The target was the DUF2846 domain-containing protein from Idiomarina seosinensis, and the starting design was an 82-residue minibinder. All structures and binding effects described here came from prediction, not measurement.

Target sequence: MNKLWFSSAPIILFLSSCAFTPATPTIETTYDPYLETEMITAGPFDISYALSWDVNKGTSDGDSVYLIYFTRNGALDSQSTDWLYLENHELYFLIDNQSYHVGSGSHDGNVMTTSSGSPYALETLSYQVKPEFIRKLSQGKSISGRVGSTEFTMSSEQLSILEKFVSRHL

Starting design: MRFEQLKEDFSDLIEKALSDPDPSFREAISLLKKLDIVYALELSVSDPDEKEELEEFKAEFKAKIFEVFREYQRSQRRRRRR

The binder sat with three helices against a site made mostly of strands. Helix 1 met target D32 and the loop residues Y34 and L35. Helix 2 lay across target M39, V65, L67 and Y69, with salt bridges to D32 and D54. Helix 3 ran along the target from S106 to S115.

## Trial 1

The replacement L13->R changed a helix 1 leucine that rested on target D32 and L35. It was predicted to help binding, and the result became the working design. The arginine formed a salt bridge with target D32 and lay against Y34, while binder K16 also reached Y34. A positive side chain probably suited the exposed carboxylate better than leucine had.

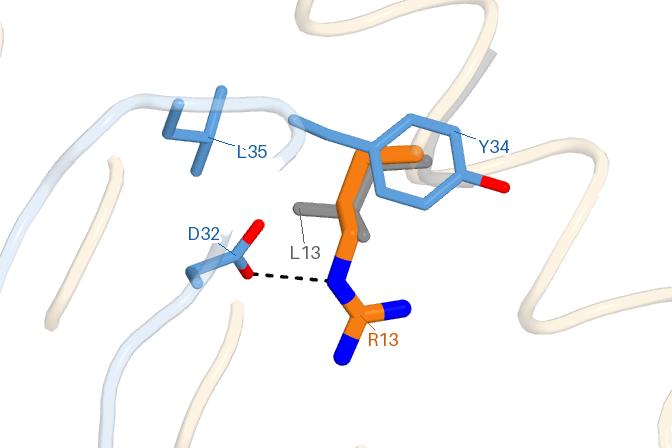
L13->R beside target D32, Y34 and L35, with the old side chain gray, the new one orange and target residues blue. These views use one predicted model apiece and draw its polar contacts as dashes; the text goes by what most predictions agree on, which may be fewer bonds.

## Trial 2

K16->R altered a helix 1 contact with target Y34, and K62->Y replaced a helix 3 lysine paired with target D108. The predicted effect on binding was detrimental. Both new residues still touched their partners, but tyrosine could not keep the salt bridge, a plausible cost that this pair did not isolate.

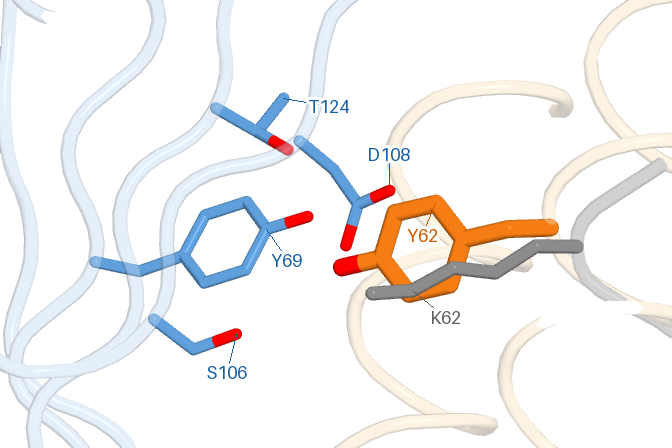
K62->Y with target Y69, S106, D108 and T124.

## Trial 3

D9->N changed a residue that grazed target Y34 and L35. Q73->H replaced one that touched target M112 and hydrogen-bonded to the T113 backbone. The pair was a predicted upgrade, and both were carried forward. N9 hydrogen-bonded to the backbone of target Y34, while H73 fitted against target T113, T114 and Y120 and hydrogen-bonded to Y120. Either end of the interface could have supplied the gain.

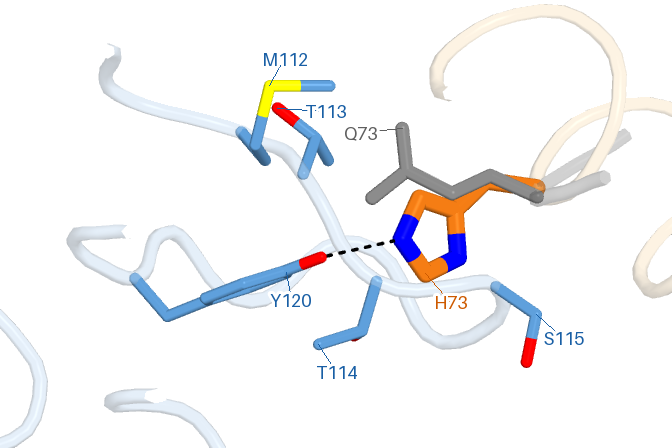
Q73->H among target M112, T113, T114, S115 and Y120.

## Trial 4

R13->Y and K16->A replaced two residues lying on target Y34, the first also paired with D32. With these, the modelled binder gripped the target far worse. Y13 touched target D32 without offering a countercharge, and A16 made no lasting contact. Losing the salt bridge and much of the cover over Y34 probably loosened helix 1.

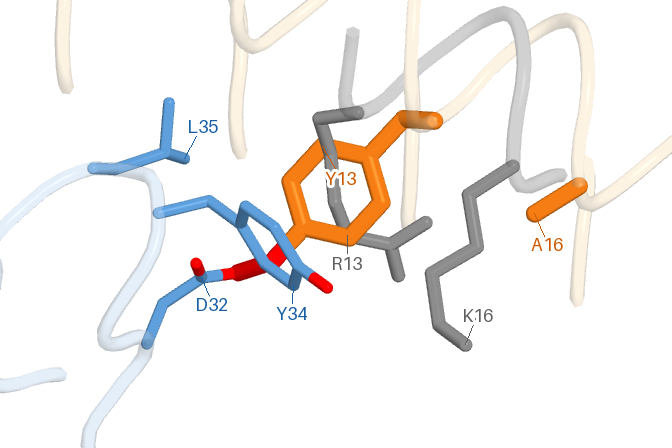
R13->Y and K16->A near target D32, Y34 and L35.

## Trial 5

This trial combined L6->M, at a residue skimming target L35, R13->Q, at the salt bridge to target D32, and R70->Q, at a hydrogen bond to target N110. Predicted binding weakened relative to the working design. M6 reached target L35, and Q70 shifted to target M112 and the T113 backbone. Q13 hydrogen-bonded to target D32, but a neutral amide may have been a poor substitute for the charge.

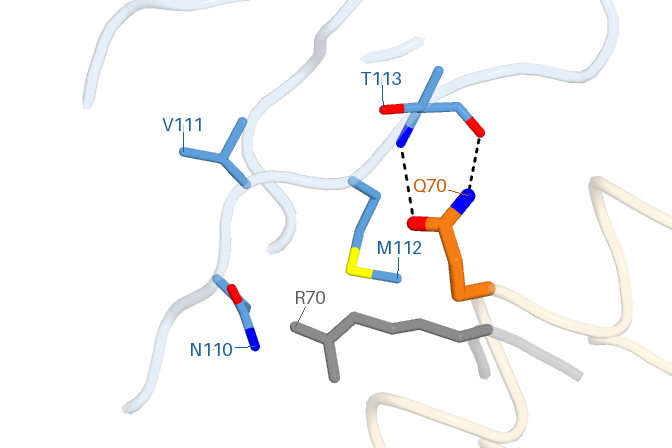
R70->Q alongside target N110, V111, M112 and T113.

## Trial 6

The replacements were N9->A, F69->V and H73->E. The old residues had engaged, respectively, the target's Y34 backbone, M112 and L122, and T113, T114 and Y120. The combination was computed to hurt binding. E73 kept the histidine's partners, but A9 lost the hydrogen bond and the smaller V69 no longer reached target L122. Those losses seemed the likelier causes.

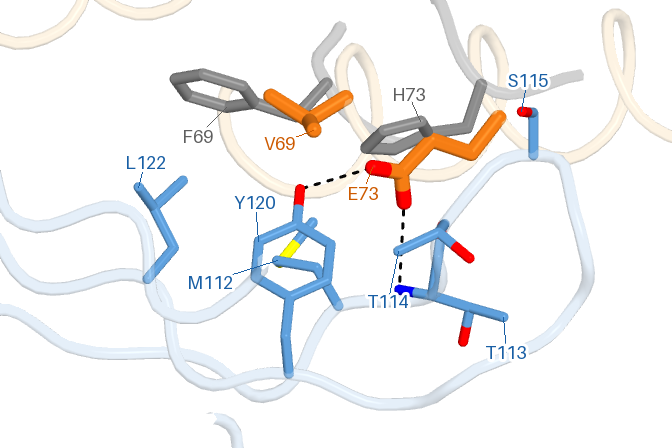
H73->E and F69->V with target M112, T113, Y120 and L122.

## Trial 7

N9->F replaced the hydrogen-bond partner of target Y34, D36->I that of target S126, and I37->Q a side chain nestled among target M39, G58, V65 and L67. The predicted effect was strongly detrimental. The binder adopted another pose, in which none of the three held a steady contact. A polar residue facing that nonpolar patch may have contributed to the move.

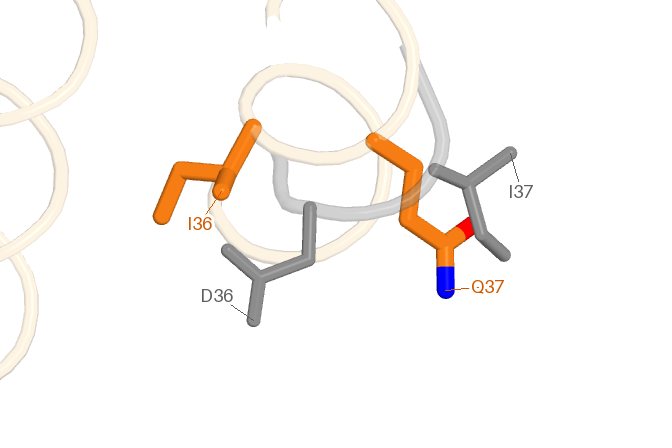
I37->Q and D36->I, with the earlier binder overlaid on this trial's pose and no target residue near enough to draw.

## Trial 8

R26->P, K34->R and D36->F all fell in helix 2. The old residues had formed salt bridges with target E28 and D32 and a hydrogen bond with target S126, respectively. This was a large predicted downgrade. The pose changed, sending P26 to target V65 and Q128, R34 to D108, and F36 to T30 and M39. Proline may have disturbed the helix, although no single replacement could be blamed.

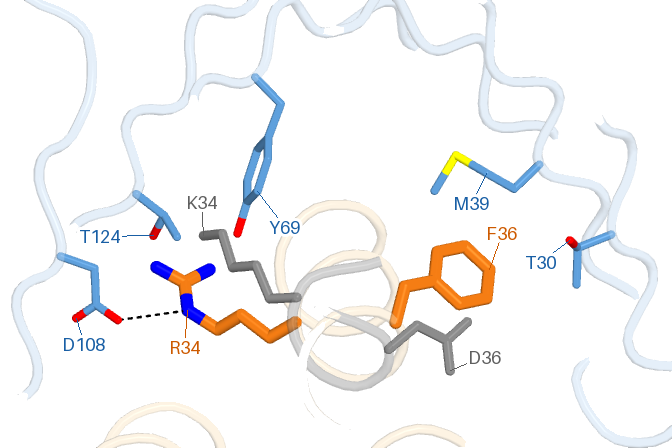
D36->F and K34->R near target T30, M39 and D108, with the earlier binder overlaid on this trial's pose.

## Trial 9

M1->A, I29->V and L41->F changed residues touching target E36, T71 and the D63 to V65 stretch, respectively. The modelled grip stayed about the same, and none was kept. F41 spread onto target G58, T59 and S60, while A1 lost contact and V29 only brushed the surface. Gains and losses may have cancelled.

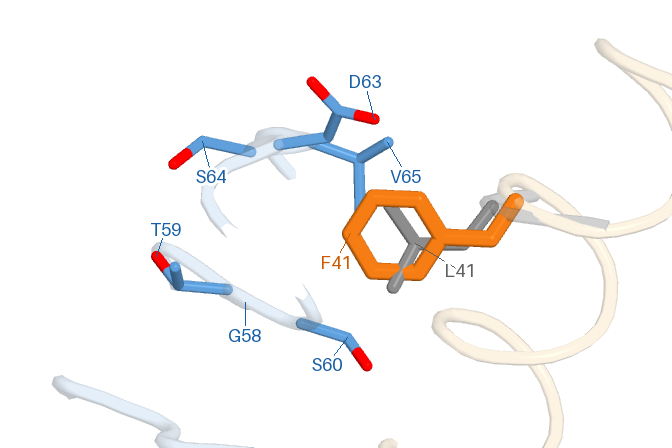
L41->F with target G58, T59, S60, D63, S64 and V65.

## Trial 10

F10->Y added a hydroxyl to the helix 1 ring resting on target L35. Computed binding weakened. The tyrosine still lay on L35 but found no hydrogen-bond partner on the target, and binder M1 and I37 lost contacts. This nonpolar spot probably suited the plain ring better.

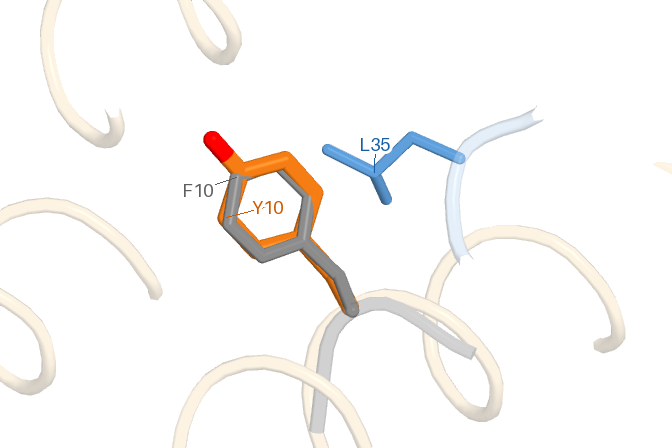
F10->Y next to target L35.

## Trial 11

D36->Q replaced a helix 2 aspartate that hydrogen-bonded to target S126 but sat near the like charge of target D108. It was predicted neither to help nor to hurt binding and was not kept. Q36 leaned on target L67 and S126. Relief from repulsion may have been offset by the lost hydrogen bond.

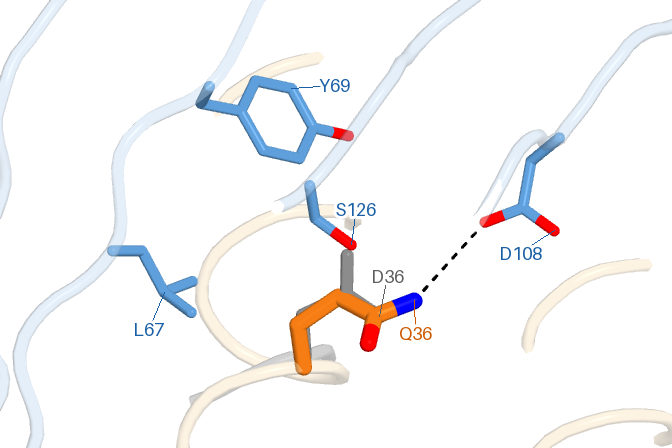
D36->Q among target L67, Y69, D108 and S126.

## Trial 12

I37->L changed the contact with target M39, G58, V65 and L67. It came with F66->A, at a ring on target N110, and Q76->F, at a residue grazing target S115. The computed effect was unfavorable. L37 kept all its partners but V65, and F76 settled on target S115. A66 hardly reached target N110, and binder R70 lost its hydrogen bond there, suggesting that removing the ring was costly.

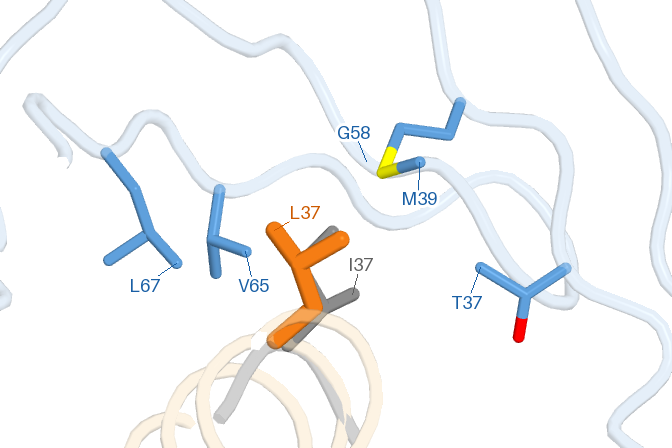
I37->L with target T37, M39, G58, V65 and L67.

## Trial 13

I37->V shortened the side chain in the patch around target M39, S44->L changed a helix 2 residue with no stable contact, and F66->Y altered the ring on target N110. The set was a predicted upgrade and became the working design. V37 retained only target M39, but L44 covered target V65, and Y66 kept N110 while hydrogen-bonding to target D108. Binder K33 also gained a hydrogen bond to target N56. The new nonpolar and polar contacts may both have helped.

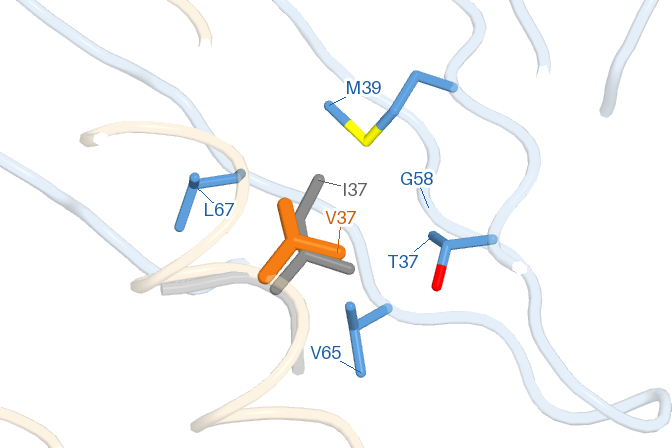
I37->V with target T37, M39, G58, V65 and L67.

## Trial 14

F25->Y changed a ring touching target N73, and K34->F replaced a lysine that lay on target L35 and paired with D32. The modelled binder held the target far less well. Y25 added a hydrogen bond to target N73, and F34 touched target D32, L35 and T37. The lost salt bridge was a likely cost.

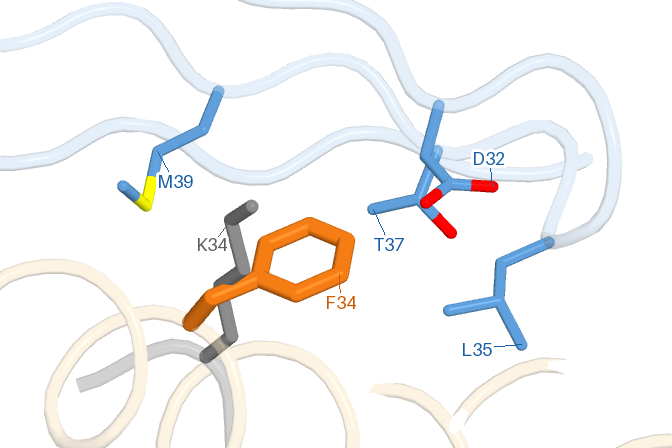
K34->F beside target D32, L35, T37 and M39.

## Trial 15

K34->F was then tried alone, again replacing the lysine on target D32 and L35. Predicted binding weakened. The ring reached target T37 and M39 as well, but this extra packing apparently could not make up for the charge pair. The steeper drop in trial 14 suggested that F25->Y had added a penalty, which its own contacts did not explain.

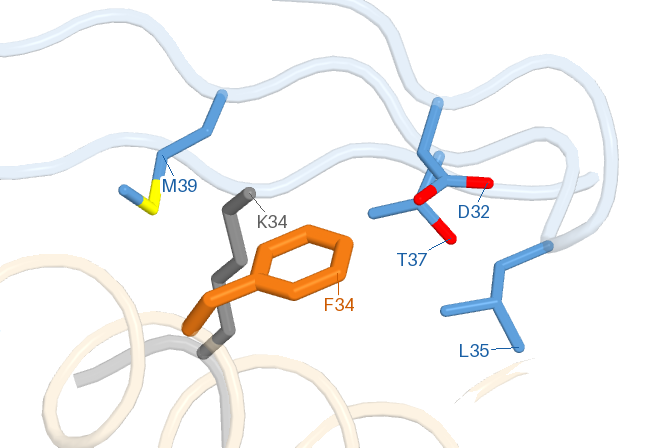
K34->F as a single replacement, with target D32, L35, T37 and M39.

## Trial 16

D12->S changed a helix 1 residue on target Y34, and L32->V a helix 2 residue in faint contact with target Y69 and T124. The pair was predicted to hurt binding. Both kept much the same contacts, which left the result unexplained, though valine's lower helix propensity could have mattered.

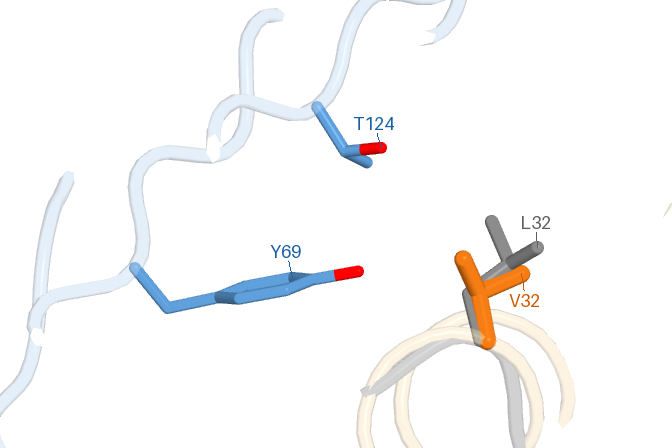
L32->V near target Y69 and T124.

## Trial 17

R13->D reversed the charge paired with target D32, and L32->Y enlarged the residue skimming target Y69 and T124. The predicted effect was strongly unfavorable. Y32 hydrogen-bonded to target N110, but D13 set a negative charge beside target D32 and left Y34. Repulsion in place of a salt bridge was the likeliest cause.

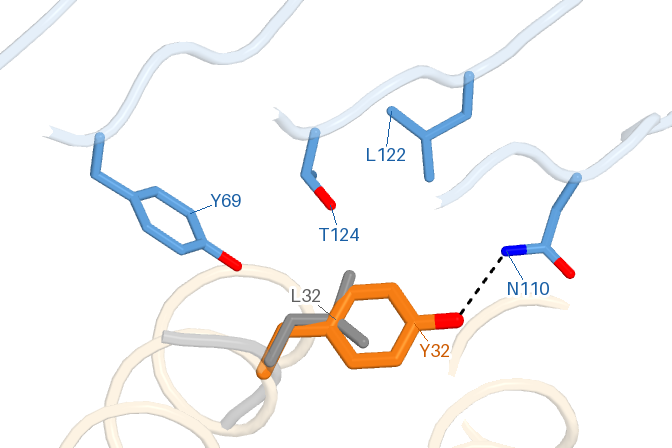
L32->Y with target Y69, N110, L122 and T124.

## What the predictions favored

The best design came from trial 13 and carried D9->N, L13->R, I37->V, S44->L, F66->Y and Q73->H. Its interface was modelled with confidence, and its predicted binding was far better than the start's.

Final design: MRFEQLKENFSDRIEKALSDPDPSFREAISLLKKLDVVYALELLVSDPDEKEELEEFKAEFKAKIYEVFREYHRSQRRRRRR

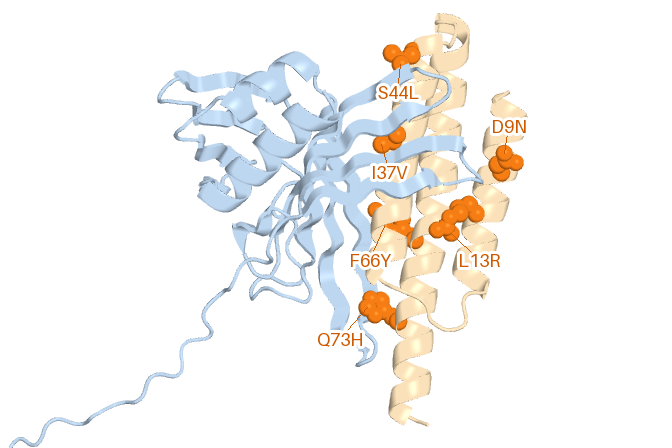
The final complex, with the target pale blue, the binder pale orange and side chains that differ from the start as orange spheres.

The predictions favored positive side chains facing the target's aspartates. The clearest cases were binder R13 and K34 at target D32, each supported by a single replacement. Binder K33 and K62 paired similarly with target D54 and D108.

Nonpolar contacts lay between these anchors: binder F10 on target L35, V37 on M39, L41 and L44 on V65, and F69 on M112 and L122. Hydrogen bonds from binder N9, Y66 and H73 to the target's Y34 backbone, D108 and Y120 accompanied predicted gains, though always alongside other replacements. Binder position 36 accepted aspartate or glutamine.

The predictions argued against giving up the positive charge at binder position 13 or 34, and against a hydroxyl at position 10. On weaker evidence from combined replacements, they also disfavored losing the charge at 62, shrinking the rings at 66 and 69, and placing a polar residue at 37 or proline at 26.